User: The target is a bacterial AraC effector-binding domain-containing protein.

Target sequence: MNISIVSLGGLQLVGLKVVGRRSELSHRVPLAWLDLVARLDSIPNAVNPDVLYGVFPESDHLKERVDGVYTYSVCVQVSRLGPVPEGMNARELPPREYALATARGDATAIGAAYMRLAQWEAEQERKTDGGADCLERYERRRQWVTPPYERFDYDILRPLLASTTLQNG

Starting binder: SLEEEIRRMSAEEIIAEYEKLPTAEAKADFMEAALRVARFTEENKKKIAAVAAYVYPSPTQMTADDEKVLERLERSGKLENVYR

Co-folded model of the target and the binder:
Amino acid sequence: MNISIVSLGGLQLVGLKVVGRRSELSHRVPLAWLDLVARLDSIPNAVNPDVLYGVFPESDHLKERVDGVYTYSVCVQVSRLGPVPEGMNARELPPREYALATARGDATAIGAAYMRLAQWEAEQERKTDGGADCLERYERRRQWVTPPYERFDYDILRPLLASTTLQNG
Amino acid sequence: SLEEEIRRMSAEEIIAEYEKLPTAEAKADFMEAALRVARFTEENKKKIAAVAAYVYPSPTQMTADDEKVLERLERSGKLENVYR
């Protein structure tokens, strides 16, 4: 599996935040996706309702949690922030580089993609940014965000620390 | 010992052994040993971090058995061995 470095511009995001034990997120996040999809038409200025983002702290791979409480947001990109629907939140992610892997296949492809990203980071001069957010980018034509989850085809993007080298090395 | 065996295995071999285990309890015992191996060297830490990334990839993509294993490992405090 090949890992690529991609640059994304800033992202203005509107969505639903889920906070809970990591074991609970497997049940609660699919419900949040259903809620977001049902209310997409009520979110002003959506850039592309066929592209949705799952967002969670990169530090979830780096932190010690005694209580095991994690955060995952299900979001759509907007072109500018306007009125936020009831129960939803707005957030802004800065422009930055990400390490990208595509999970494609059955459920084992997800674990393989995250494992390859972890191995890639260990091999590279570029490190992930524990102060930033990881993205799971879903495109409707590839794989949608709502159950059932039998086949996967989506992008995993881990945020990178700014390069200490000025150009292609 | 199990830890000595894990030290000699690749990440891929560790995953293959994990997947063969019949119960969440056996899987948790195995992963707890793997997490102890992570403390010995940076090379071991990187290997076990890759295994953990495979077993517990996305917050939203877990089986019921994976949830039980993760919950036990979280209570043990040993996940920090690969996250810091």

Advisor: All structures and binding effects here are computed predictions, so experiments might show something different.

User: The first trial changes binder alanine 53 to isoleucine and glutamate 71 to tryptophan. Ala53 rests against target Tyr114, while Glu71 has no steady partner. What happens?

Advisor: A large predicted loss, leaving no reliable placement of the binder. Isoleucine may crowd target Tyr114, though either change could be responsible.

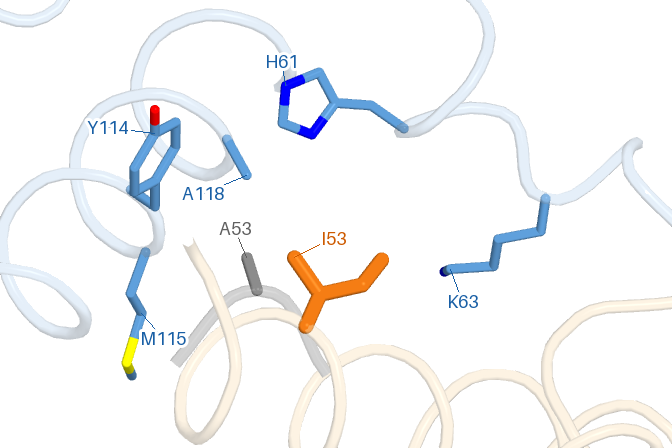
Binder alanine 53 to isoleucine, old side chain gray and new orange, with target Tyr114, Met115 and Ala118 in blue. In every panel, a dashed line is a polar contact in that particular model; the text counts only contacts that most of the models share.

User: What about tyrosine 54 to aspartate with proline 57 to isoleucine? The tyrosine covers target Gly111, Ala112 and Met115; the proline meets target Ile110, Gly111 and Tyr114.

Advisor: The predicted loss is large, and the binding arrangement becomes uncertain. Putting a charge against this mostly nonpolar target helix is plausibly costly, but the two effects cannot be separated.

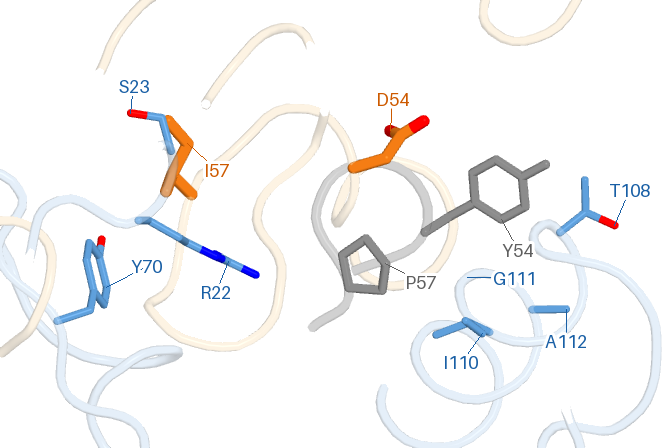
Binder tyrosine 54 to aspartate and proline 57 to isoleucine, overlaid on the parent's pose near target Ile110, Gly111 and Ala112.

User: And isoleucine 15 to threonine with serine 58 to leucine? Binder Ile15 touches target Met115; binder Ser58 touches target Tyr114 and hydrogen-bonds to target Glu136.

Advisor: This brings a large predicted loss, with no dependable pose. Leucine is bulkier and cannot replace serine's hydroxyl bond, a likely cost, although threonine may contribute.

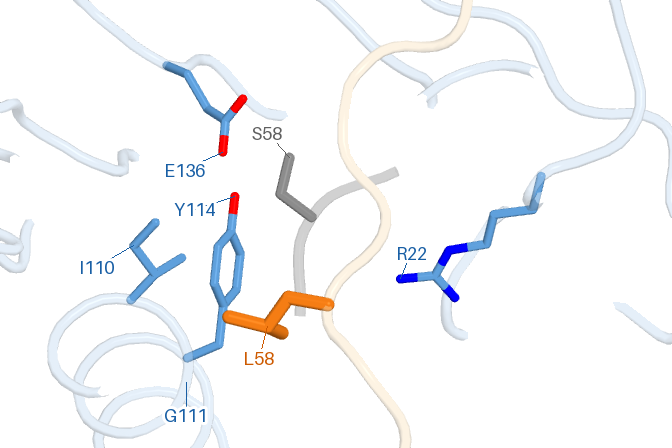
Binder serine 58 to leucine, overlaid on the parent's pose near target Tyr114 and Glu136.

User: What does tyrosine 56 to phenylalanine do alone? Its backbone hydrogen-bonds to target Arg22.

Advisor: It gives a large predicted gain and becomes the parent. Binder Phe56 lies against target Leu62, and its backbone bonds to target His61. Binder Glu74 gains a salt bridge to target Arg22 and a hydrogen bond to target Tyr70, while some packing elsewhere lapses. Without its hydroxyl, the ring probably suits the nonpolar leucine better.

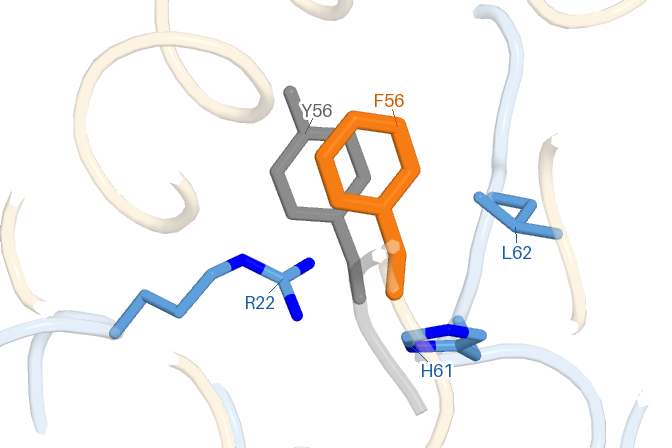
Binder tyrosine 56 to phenylalanine, with target Arg22, His61 and Leu62.

User: Next come alanine 49 to glycine and leucine 70 to valine. The alanine grazes target Ala118, and the leucine leans on target Arg22.

Advisor: A large loss is predicted. Valine still reaches the arginine, but glycine has no lasting contact, and binder Phe56 loses its bond to target His61. Both new residues favor helices less, which may unsettle the binding surface.

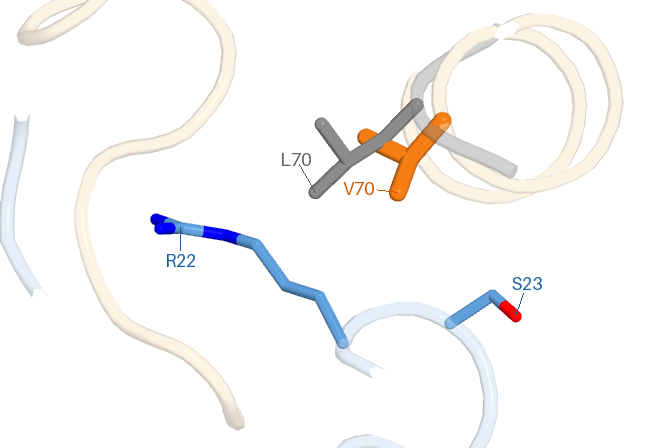
Binder leucine 70 to valine near target Arg22 and Ser23, with the parent overlaid on the new pose.

User: How about glutamate 74 to leucine? That glutamate pairs with target Arg22 and hydrogen-bonds to target Tyr70.

Advisor: This single change causes a large predicted loss, and no trustworthy pose remains. Leucine can make neither polar interaction, which suggests that the carboxylate helps anchor the binder.

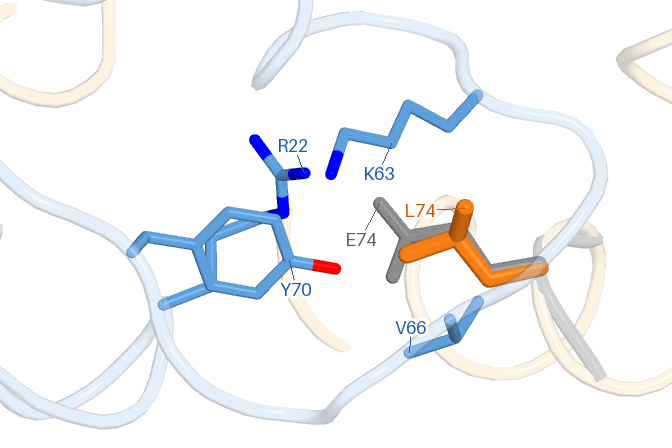
Binder glutamate 74 to leucine, overlaid on the parent's pose near target Arg22 and Tyr70.

User: What about alanine 49 to lysine with leucine 70 to phenylalanine? The parent's residues still graze target Ala118 and lean on target Arg22, respectively.

Advisor: The pair yields a predicted gain, and both carry forward. Lysine forms a salt bridge with target Glu121, and phenylalanine spans target Arg22 and Tyr70. Binder Met62 also meets that arginine, though binder Glu74 loses its bridge to it. The new charge pair, the broader ring or both could explain the gain.

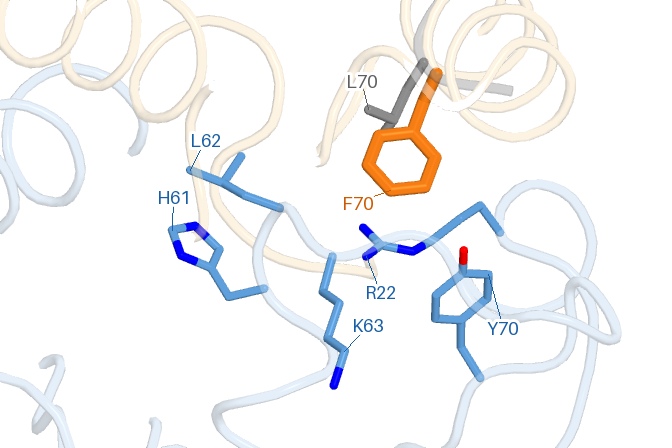
Binder leucine 70 to phenylalanine, with target Arg22 and Tyr70.

User: And isoleucine 15 to valine with proline 57 to glycine? The isoleucine touches target Met115. The proline contacts target Ile110, Gly111 and Tyr114, with a backbone bond to target His61.

Advisor: A predicted gain makes this the parent. Valine only brushes the methionine, and glycine keeps just the backbone bond. However, the backbones of binder Phe56 and Ser58 now bond to target Arg22, and binder Glu12 bonds to target Gln119. Glycine may let the loop trade packing for hydrogen bonds, though its effect is not isolated.

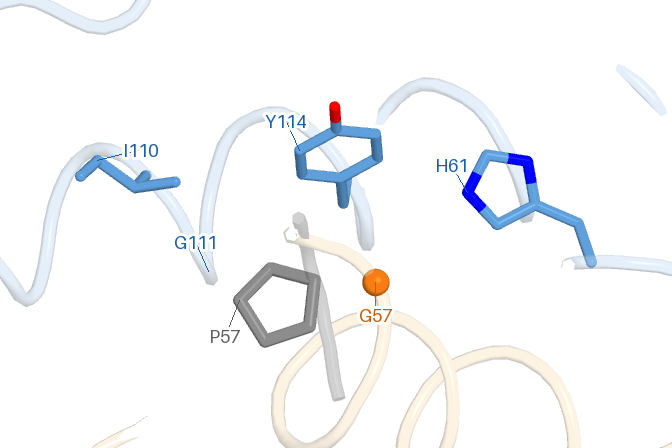
Binder proline 57 to glycine, with target His61, Ile110, Gly111 and Tyr114.

User: What follows from glutamate 67 to isoleucine? The glutamate touches target Ser23 and hydrogen-bonds to target Ser26.

Advisor: Predicted binding is about level, so the parent stays. Isoleucine keeps the packing without the hydrogen bond, suggesting that bond is dispensable or compensated for.

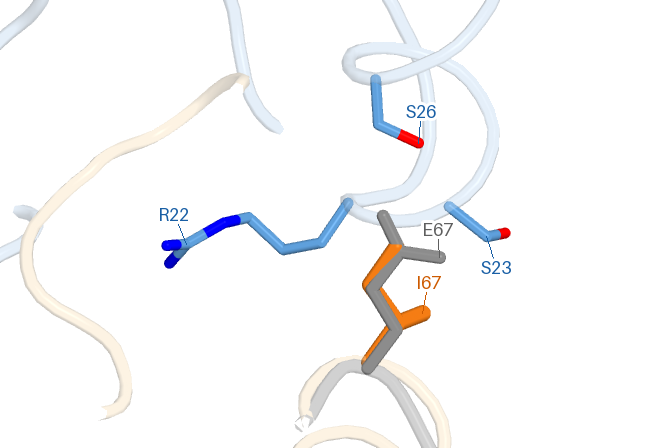
Binder glutamate 67 to isoleucine, with target Ser23 and Ser26.

User: Suppose the changes are that same glutamate 67 to serine and glutamate 12 to arginine? Binder Glu12 touches target Met115 and bonds to target Gln119.

Advisor: The result is a predicted loss. Both glutamates' hydrogen bonds disappear; serine still meets target Ser23, while arginine only skims target Met115. The previous trial casts suspicion on the arginine, but serine also offers less surface than isoleucine.

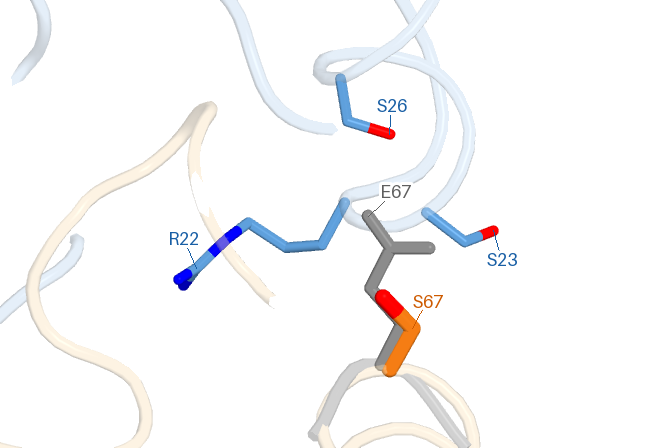
Binder glutamate 67 to serine, with target Ser23 and Ser26.

User: Next are lysine 49 to glutamate and glutamate 74 to proline. In this parent, the lysine only grazes target Ala118, and the glutamate pairs with target Arg21.

Advisor: Together they produce a large predicted loss and an unresolved pose. Proline cannot form the salt bridge and probably distorts its helix, while the new glutamate might repel target Glu121.

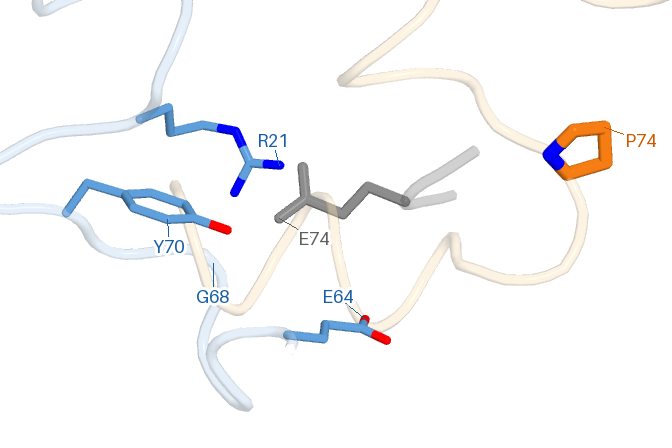
Binder glutamate 74 to proline, overlaid on the parent's pose near target Arg21 and Tyr70.

User: What about tyrosine 54 to phenylalanine with tyrosine 83 to arginine? The former covers target Gly111, Ala112 and Met115, the latter the target stretch from His61 to Glu64.

Advisor: The prediction is essentially unchanged, and neither is kept. Phenylalanine preserves the same contacts, so the ring probably matters more than the hydroxyl. Arginine retains only target Lys63 and Glu64.

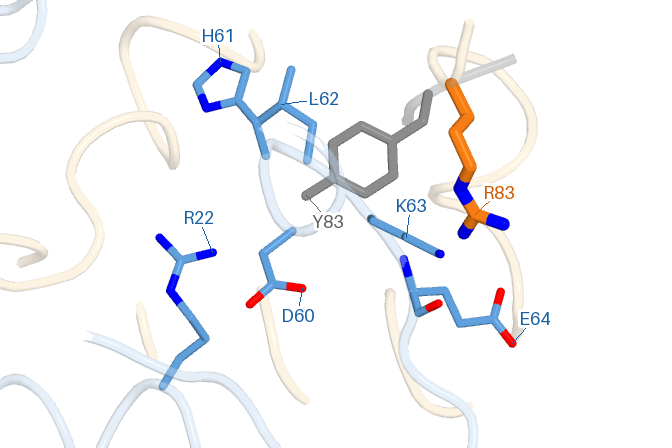
Binder tyrosine 83 to arginine, with target His61 through Glu64.

User: And proline 59 to asparagine with leucine 79 to arginine? The proline sits against target Phe56 and Tyr72, the leucine against target Glu64.

Advisor: They incur a large predicted loss. Asparagine finds no stable partner, arginine only brushes target Arg65 and Tyr70, and binder Ser58 leaves target Tyr114. Losing proline's fit against the aromatic rings is a plausible cause, though arginine may share responsibility.

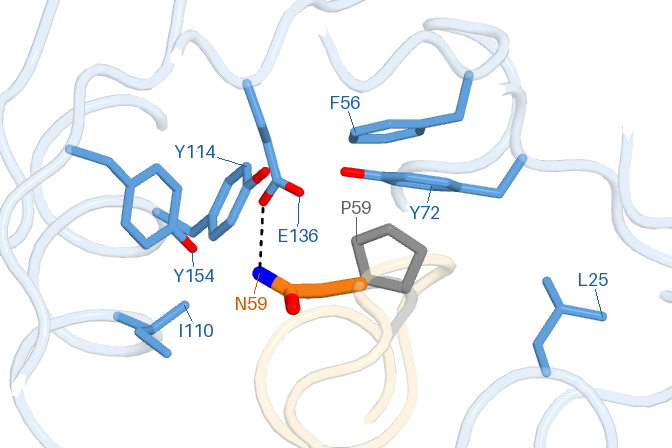
Binder proline 59 to asparagine, with target Phe56, Tyr72 and Tyr114.

User: How about proline 59 to tyrosine with glutamate 74 to tryptophan? The old residues meet those same rings and target Arg21, respectively.

Advisor: Here the predicted loss is large, and the binder cannot be placed reliably. Tyrosine may overfill the proline's site, and tryptophan lacks the charge for a salt bridge.

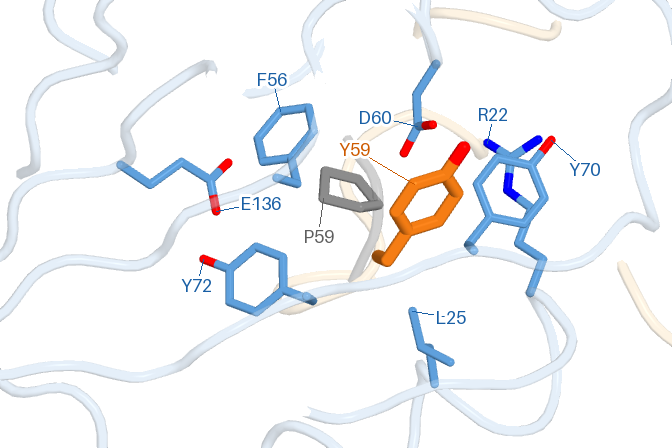
Binder proline 59 to tyrosine, with target Leu25, Phe56 and Tyr72.

User: What of lysine 49 to isoleucine alone, where lysine grazes target Ala118?

Advisor: Neither gain nor loss is predicted, and the parent stands. Isoleucine lightly touches target Leu62 and Ala118, so a positive charge here seems unnecessary in this parent.

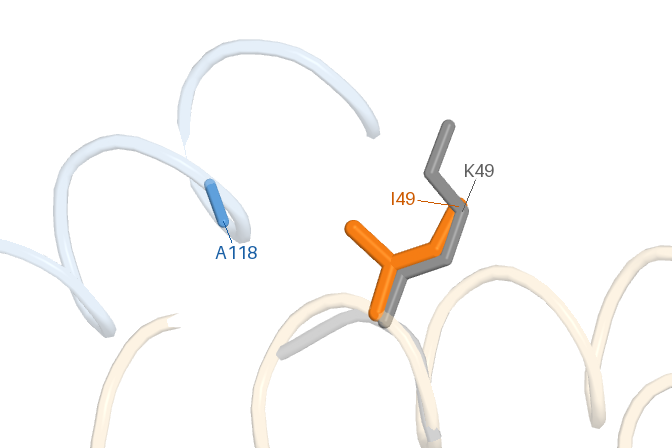
Binder lysine 49 to isoleucine, with target Ala118.

User: And tyrosine 83 to phenylalanine? The tyrosine lies along target His61 through Glu64.

Advisor: Predicted binding holds steady, leaving the parent in place. Phenylalanine contacts only target Leu62, suggesting that tyrosine's wider reach adds little.

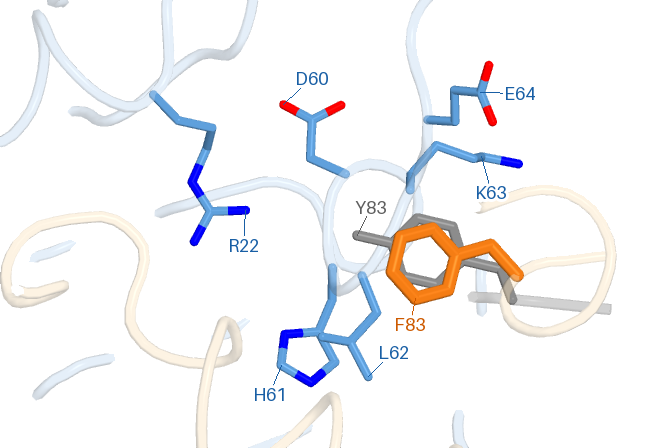
Binder tyrosine 83 to phenylalanine, with target His61 through Glu64.

User: What about that same tyrosine 83 to methionine, with alanine 50 to serine? The alanine touches target Gln119.

Advisor: The pair is predicted to be about neutral and is not retained. Serine keeps alanine's contact, and methionine meets target Leu62, so an aromatic ring appears optional there.

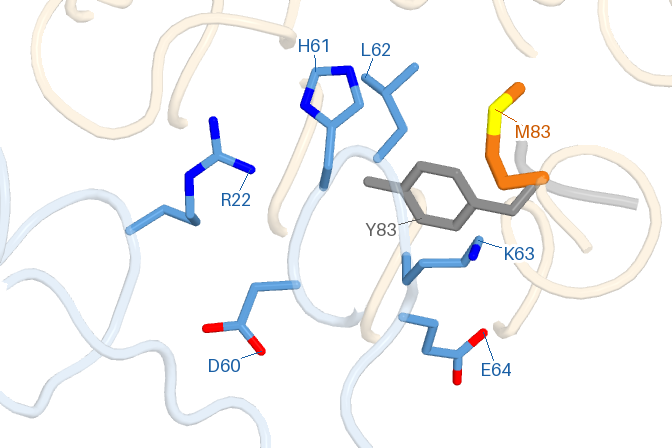
Binder tyrosine 83 to methionine, with target His61 through Glu64.

User: And lysine 46 to methionine with glutamate 71 to leucine? The lysine rests on target Ala122; the glutamate hydrogen-bonds to target Ser23.

Advisor: The prediction hardly moves, so the parent remains. Methionine keeps lysine's contact, while leucine has no steady partner. New backbone bonds from binder Lys78 and Leu79 to target Glu64 may offset the lost bonds to target Ser23 and His61.

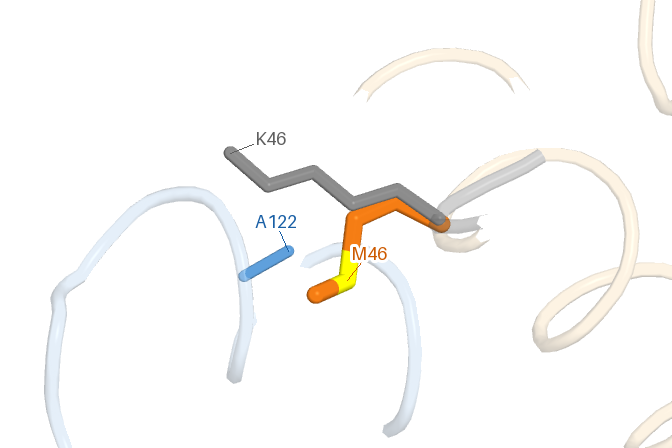
Binder lysine 46 to methionine, with target Ala122.

User: Which design ranks best overall?

Advisor: The current parent, with a large predicted gain over the start. It carries isoleucine 15 to valine, alanine 49 to lysine, tyrosine 56 to phenylalanine, proline 57 to glycine and leucine 70 to phenylalanine.

Final binder: SLEEEIRRMSAEEIVAEYEKLPTAEAKADFMEAALRVARFTEENKKKIKAVAAYVFGSPTQMTADDEKVFERLERSGKLENVYR

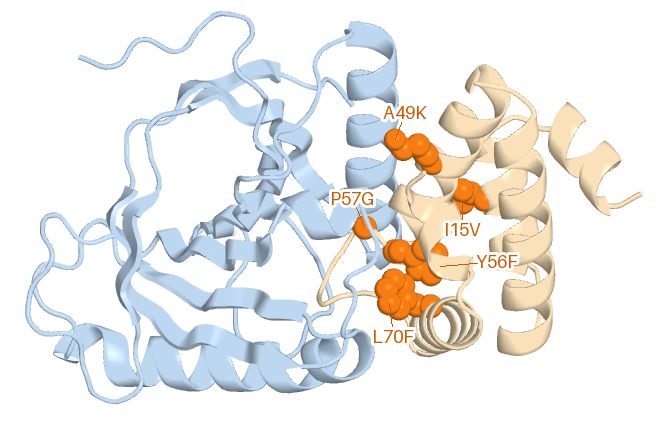
The final complex, target pale blue and binder pale orange, with side chains that differ from the start as orange spheres.

User: What does this target want from a binder?

Advisor: Single changes give the clearest evidence: the predictions favor phenylalanine over tyrosine at binder position 56, and glutamate at 74, near target Arg21 and Arg22.

Paired changes suggest the rest less firmly. Against the target helix bearing Tyr114 and Met115, the predictions favor a small binder residue at 53 and an aromatic ring at 54. In the binder's loop, they favor flexible Gly57, small polar Ser58 and compact Pro59, which fits against target Phe56 and Tyr72. Binder Phe70 offers a broad face to target Arg22 and Tyr70.

Binder positions 46, 49, 50, 67, 71 and 83 tolerate some substitution. The predictions argue against bulk at 53, 58 or 59, an acid at 54, losing the acid at 74, and putting glycine or proline within the contacting helices.